Side-chain changes in a nanobody against a putative Erwinia T6SS immunity lipoprotein

The target was a putative T6SS immunity periplasmic lipoprotein from Erwinia.

Target sequence: MKKSLFLFMVMMLLSGCGLQDYPVFRYQGEVFVPDDNLVCIKSASNDMLTFYTISSTEDDHKTDLAVGRDIKKQYPDTCIRLVLTPGVEYTMLYILNGVKYRVVFDSNGTINRSP

Starting nanobody, numbered sequentially: QVQLQESGGGLVQAGESLRLSCAASGGTSSIDWMGWFRQAPGKEREFVASIFWDDGATYAMDFVKGRFTISRDNSKNTLYLQMNSLKPEDTAVYYCAAVTASSTSTRLTYKRYWGQGTQVTVSS

Computed backbone of the complex, before any changes:
Amino acid sequence: MKKSLFLFMVMMLLSGCGLQDYPVFRYQGEVFVPDDNLVCIKSASNDMLTFYTISSTEDDHKTDLAVGRDIKKQYPDTCIRLVLTPGVEYTMLYILNGVKYRVVFDSNGTINRSP
Amino acid sequence: QVQLQESGGGLVQAGESLRLSCAASGGTSSIDWMGWFRQAPGKEREFVASIFWDDGATYAMDFVKGRFTISRDNSKNTLYLQMNSLKPEDTAVYYCAAVTASSTSTRLTYKRYWGQGTQVTVSS
């Protein structure tokens, strides 16, 4: 029982999920919103966009509103069509040249840097 | 406080070209990007193309497919749209927009300014 409880605690500590304490997408992303139906990732011309997801506060980020997995996009082909609802906060996670970015924005293109 | 004045619109036949100009004046030092939008009768305004003022990066919608070229002259604070191979579907009021950026420690926000528009009519 004591050895079993120790292993359980050790496994909880190993799964502790210190992984949840580290931001997976730690770098501040940069987007612009030319219209309320389009969001574009700003990048250097040699950077390769390979992944993105967009979710929102409307459902507490439970579903992806837009997804690109295993893609190969470069400037200027980094715009994503999505109708943006006023008053809603959107989070995009994306991988650009292997670097994991996060950006929080709204339908006016306002960037919230306090995630 | 940014003021925008478009010019260069007019009536042309399909296949012809036009060059739109947009002169920016007033608080232009904080411009982040400028761009072109268009609104056809009975339709919503749609984004056409943009150019960033610092590095000249451009973004354009697929429907112009290399027919339209956005450019700028930083010394004159002037935006251009070269429109080639015009089609009747390009008929719209074309609006210039300028977007200024302001930044705090927690937010990057934008203010958008619009010109009055210039009519482009393409007859078949």
């Amino acid at each position: 029982m004591k050895k079993s409880l120790f292993l359980f605690m050790v496994m909880m500590l190993l799964s502790g999920c210190g992984l949840q304490d580290y931001p997976v997408f730690r770098y501040q992303g940069e987007v612009f919103v030319p219209d309320d139906n389009l969001v574009c990732i700003k990048s250097a011309s040699n950077d390769m966009l390979t992944f993105y997801t967009i979710s929102s506060t409307e459902d507490d980020h439970k579903t992806d509103l837009a997804v690109g997995r295993d893609i190969k996009k470069q400037y200027p082909d980094t715009c994503i069509r999505l109708v943006l609802t006023p008053g809603v906060e959107y989070t995009m996670l994306y991988i650009l040249n292997g670097v994991k970015y996060r950006v929080v924005f709204d339908s006016n293109g306002t960037i919230n840097r306090s995630p | 406080q940014v003021q925008l004045q478009e010019s260069g619109g007019g009536l042309v036949q399909a296949g012809e070209s036009l060059r739109l100009s947009c002169a920016a004046s007033g608080g232009t030092s904080s411009i982040d990007w400028m761009g072109w939008f268009r609104q056809a009768p009975g339709k919503e305004r749609e984004f056409v193309a943009s150019i960033f003022w610092d590095d000249g990066a451009t973004y354009a919608m697929d429907f112009v497919k290399g027919r339209f070229t956005i450019s700028r002259d930083n010394s004159k604070n002037t935006l251009y749209l070269q429109m080639n191979s015009l089609k009747p579907e390009d008929t719209a009021v074309y609006y210039c927009a300028a977007v200024t950026a302001s930044s705090t420690s927690t937010r990057l926000t934008y203010k958008r300014y619009w010109g009055q528009g210039t009519q482009v009519t393409v007859s078949s």

All structures and binding effects described here were computed; none were measured.

Carrying Tyr59Arg/Leu108Pro/Thr109Ile, the binder was predicted to bind far worse than the parent sequence. Tyr59 in CDR2 had rested against target Phe32, Tyr75 and Pro76. In CDR3, Leu108 had shared a backbone hydrogen bond with target Ile111, and Thr109 had touched target Thr110. No reliable complex emerged. Proline might disrupt backbone pairing, but its effect was not isolated.

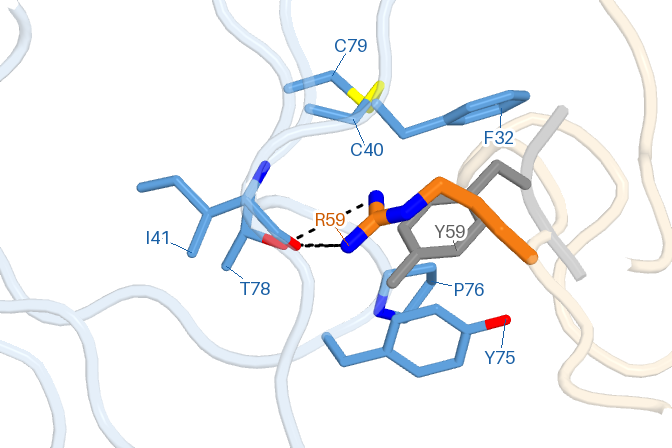
Tyr59Arg, with the old side chain gray, the new one orange, and target residues including Phe32, Tyr75 and Pro76 blue. Here and below, any dashes link polar atoms that lie close in one sampled model; the description keeps to bonds found in a majority of the models.

The predicted effect of Thr104Gln/Thr109Phe, both in CDR3, was a large reduction in binding. Phe109 still met target Thr110, but position 104 lost its faint contact with target Arg113, and binder Ser103 lost its hydrogen bond to that residue. The larger side chains may have shifted the loop.

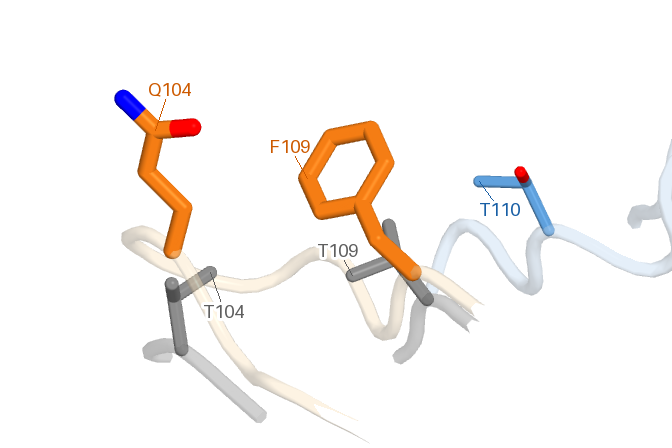
Thr104Gln/Thr109Phe with target Thr110.

Ser105Asn/Arg107Pro/Thr109Val sent predicted binding sharply down. In CDR3, Ser105 had only grazed target Arg113, and Arg107 target residues 110 to 112. The binder could not be placed reliably, so contacts did not explain the loss, although proline may have distorted the loop.

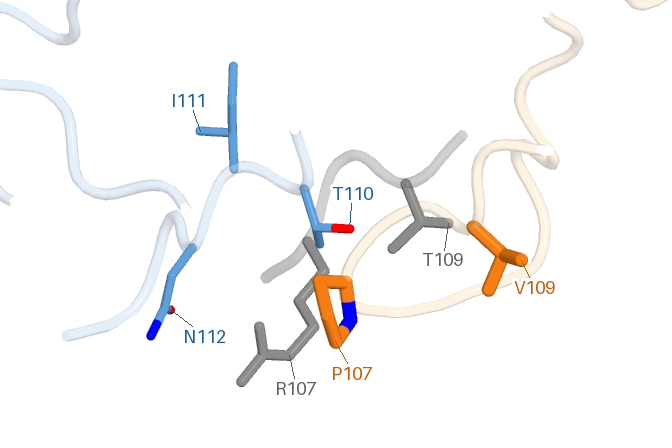
Arg107Pro/Thr109Val with target Thr110, Ile111 and Asn112.

The binder was altered by Ser103Pro/Leu108Arg, and its modelled grip loosened. Ser103 had hydrogen-bonded to target Arg113, while Leu108 had lain against target Ile111 and Arg113. Neither replacement held a consistent contact. Proline lacks serine's hydroxyl, and arginine may have been repelled by target Arg113.

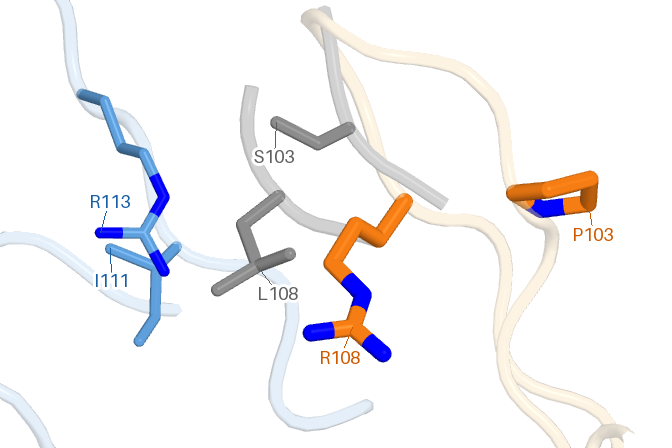
Ser103Pro/Leu108Arg with target Ile111 and Arg113.

Carrying Leu108Arg alone, the binder was predicted to bind far worse than the parent sequence, with no dependable binding geometry. A positive charge probably suited the surface formed by target Ile111 and Arg113 less well than neutral leucine did.

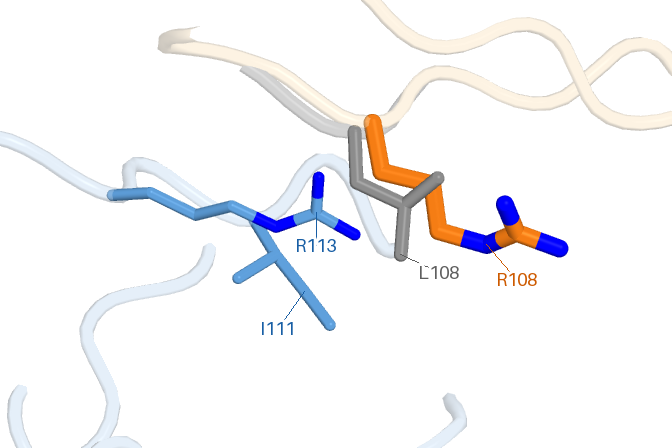
Leu108Arg with target Ile111 and Arg113.

The computed effect of Tyr59Ile/Thr104Trp/Arg107Asn was a large reduction in binding. The design replaced the ring lying against target Phe32, Tyr75 and Pro76, along with two peripheral CDR3 residues. Without a credible complex, the cause remained unresolved.

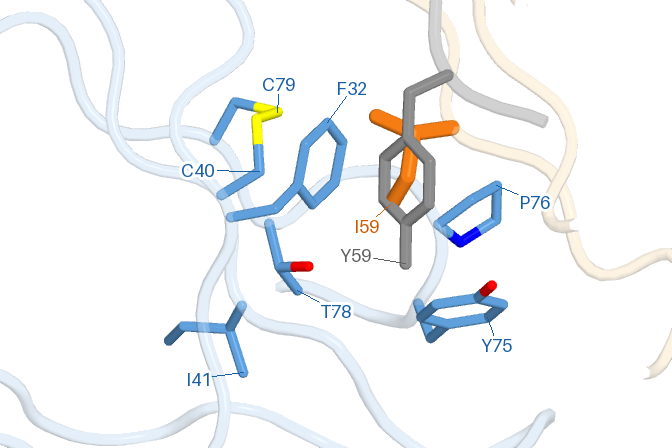
Tyr59Ile with target Phe32, Tyr75, Pro76 and Cys79.

With Phe52Tyr/Leu108Tyr, predicted binding fell steeply. Phe52 in CDR2 had contacted target Phe32 and Lys42. Both changes added bulk and a hydroxyl where nonpolar side chains had met the target, but the model was too uncertain to show which mattered.

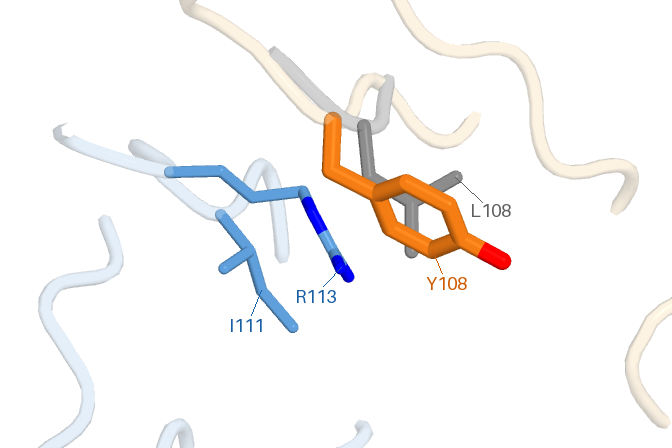
Leu108Tyr with target Ile111 and Arg113.

The binder was altered by Tyr59Leu/Arg107Lys, which tightened its predicted grip, and this design became the parent sequence. Leu59 kept the contact with target Pro76 and exchanged target Phe32 and Tyr75 for Cys79, while Lys107 stayed peripheral. Binder Ser50 reached target Phe32, and binder Asp54 and Asp55 formed salt bridges with target Lys42. CDR2 may have settled more favorably, though neither change was tested alone.

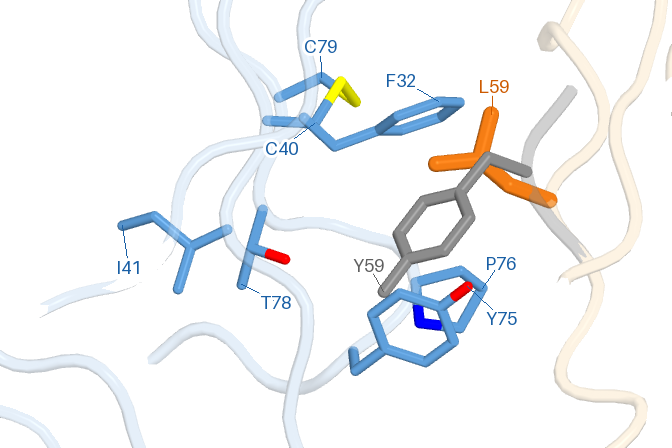
Tyr59Leu with target Phe32, Tyr75, Pro76 and Cys79.

Carrying Phe52Tyr, the binder was expected to bind far worse than the new parent sequence, and no trustworthy complex was obtained. Only a hydroxyl had been added, suggesting that the site beside target Phe32 and Lys42 tolerated its length or polarity poorly.

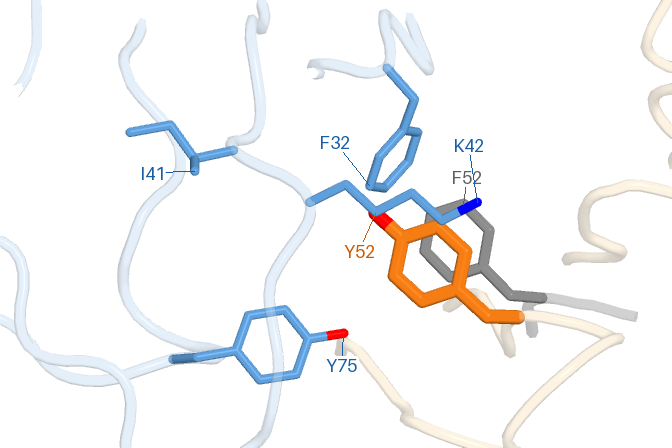
Phe52Tyr with target Phe32, Ile41, Lys42 and Tyr75.

The predicted effect of Leu108Gln/Tyr110Glu was a reduction in binding. In CDR3, Gln108 kept the backbone bond to target Ile111 and hydrogen-bonded to target Arg113, while Glu110 still touched target Gly109. However, binder Ser50, Asp55 and Ser103 lost their interactions with target Phe32, Lys42 and Arg113, respectively, which may have outweighed the gain.

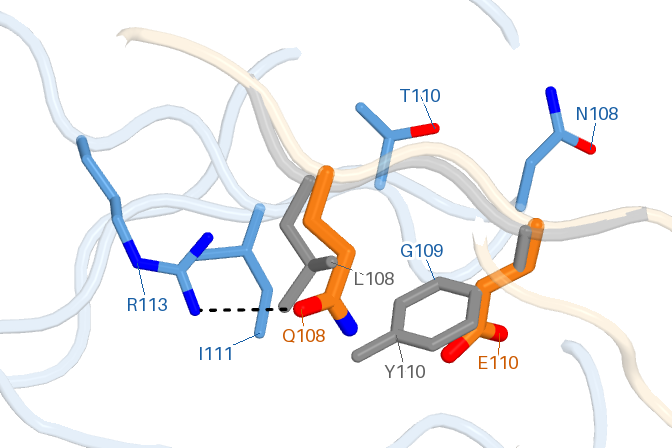
Leu108Gln/Tyr110Glu with target Gly109, Ile111 and Arg113.

Tyr110Pro raised predicted binding and was carried forward. Tyrosine had contacted target Gly109; proline also reached target Thr110, as did binder Lys107. The compact, rigid ring may have fitted CDR3 better to this target strand, even though binder Ser50 and Leu108 lost packing and Asp55 lost its salt bridge.

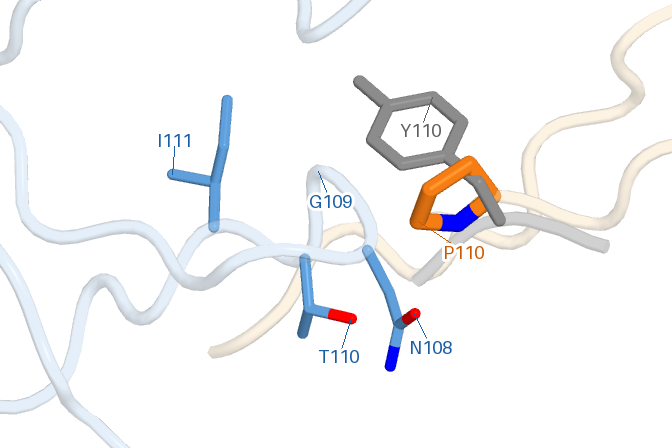
Tyr110Pro with target Gly109 and Thr110.

This parent sequence was altered by Leu108Arg, and its computed grip weakened. Arg108 retained the backbone bond to target Ile111 and added side-chain contact, but its charge sat near target Arg113, which lost its hydrogen bond with binder Ser103. Repulsion was a plausible cause.

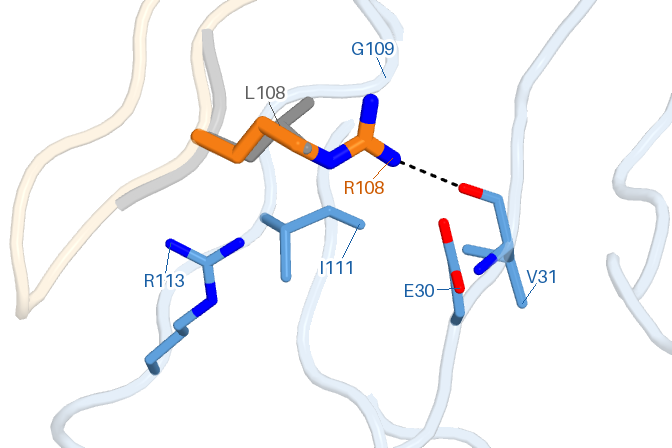
Leu108Arg with target Glu30, Ile111 and Arg113.

Carrying Phe52Met/Leu108Arg, the binder was predicted to bind about as well as the parent sequence, which was retained. Met52 preserved the contacts with target Phe32 and Lys42. Arg108 lay near the like charges of target Lys42 and Arg113, and hydrogen bonds to target Tyr75 and Arg113 disappeared. Comparison with the preceding design suggested that flexible, nonpolar methionine offset the cost of arginine.

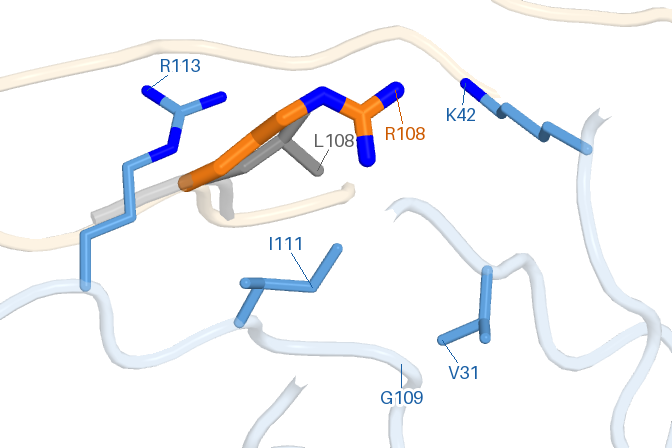
Leu108Arg with target Lys42, Ile111 and Arg113.

The modelled effect of Asp32Ser/Leu59Tyr/Leu108Arg was a large reduction in binding. Position 32 in CDR1 lost its negative charge and its light contact with target Lys42. Tyr59 hydrogen-bonded to target Tyr75 and Pro76, and Arg108 formed a salt bridge with target Glu30 but remained near target Arg113. The new bonds apparently did not compensate, and binder Ser103 and Lys107 also lost contacts.

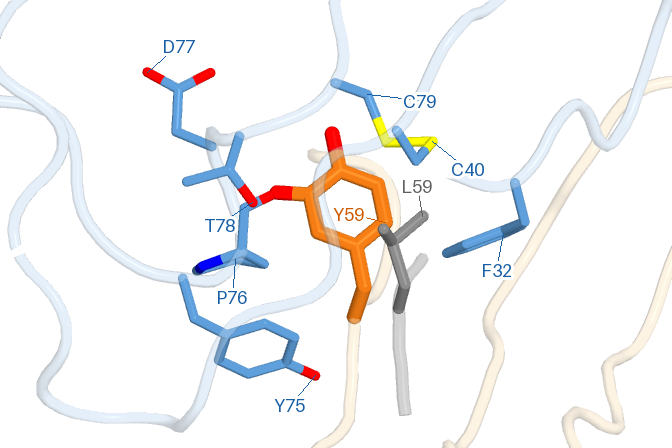
Leu59Tyr with target Tyr75, Pro76 and Cys79.

Ser50Val/Phe52Met/Leu59Tyr moved predicted binding up, and all three CDR2 changes entered the parent sequence. Val50 pressed against target Phe32, which serine had only brushed, and Met52 kept its contacts with target Phe32 and Lys42. Of leucine's target partners Phe32, Cys40, Pro76 and Cys79, Tyr59 retained only Cys79. Framework Asp62 gained a salt bridge with target Arg81. Better nonpolar coverage of target Phe32 was a plausible explanation, but no single change could be credited.

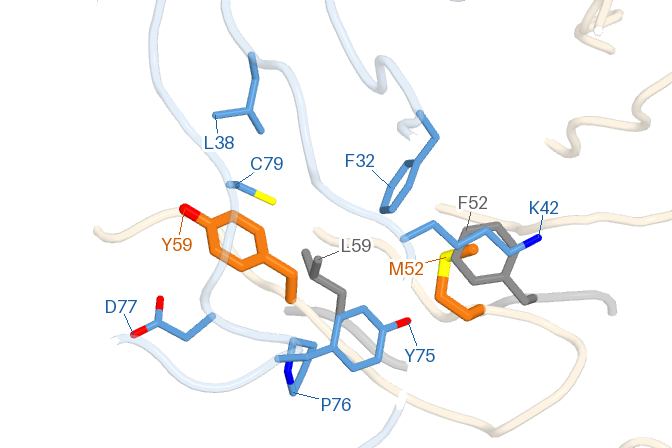
Phe52Met/Leu59Tyr with target Phe32, Lys42, Pro76 and Cys79.

The binder was altered by Ala57Thr/Arg112Tyr, and its predicted grip loosened greatly. Thr57 in CDR2 touched target Tyr75 but no longer Pro76. In CDR3, Arg112 had hydrogen-bonded to the backbone of target Val33 and Pro34, whereas tyrosine reached only Val33. The salt bridge to target Arg81 also vanished. Either change could have been responsible.

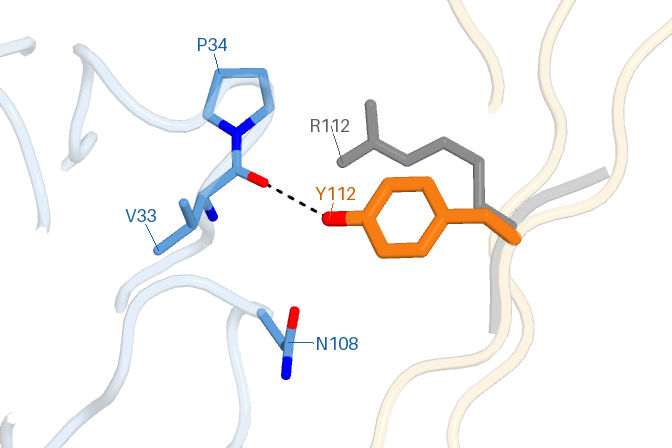
Arg112Tyr with target Val33, Pro34 and Asn108.

The best design carried Ser50Val/Phe52Met/Arg107Lys/Tyr110Pro, with position 59 restored to tyrosine, and was predicted to bind far better than the starting nanobody.

Final sequence: QVQLQESGGGLVQAGESLRLSCAASGGTSSIDWMGWFRQAPGKEREFVAVIMWDDGATYAMDFVKGRFTISRDNSKNTLYLQMNSLKPEDTAVYYCAAVTASSTSTKLTPKRYWGQGTQVTVSS

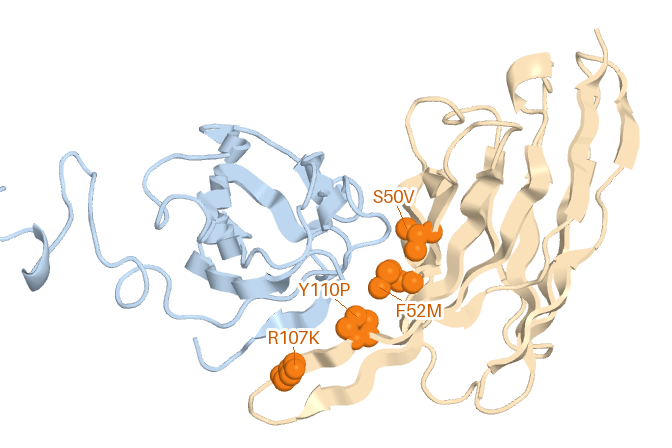
The final complex, with the target pale blue, the binder pale orange and side chains differing from the start as orange spheres.

Overall, the predictions favored nonpolar coverage of target Phe32, Pro34 and Leu38, supplied by binder Trp33, Phe37, Phe47, Val50 and Met52. Near target Tyr75, Pro76 and Cys79, they favored designs with a small Ala57 and, depending on context, leucine or tyrosine at binder position 59. In the best model, binder Asp32 and Asp62 paired with target Lys42 and Arg81, and binder Arg112 bonded to the target backbone.

Along target residues 109 to 114, the predictions favored a CDR3 with backbone pairing through Thr106 and Leu108, a hydrogen bond from Ser103, packing by Lys107, nonpolar leucine at 108 and rigid proline at 110. The clearest changes to avoid were arginine at binder position 108 and tyrosine at 52. Prolines at 103, 107 or 108 and replacements of Thr109 or Arg112 also accompanied weaker predicted binding, although they were tested only alongside other changes.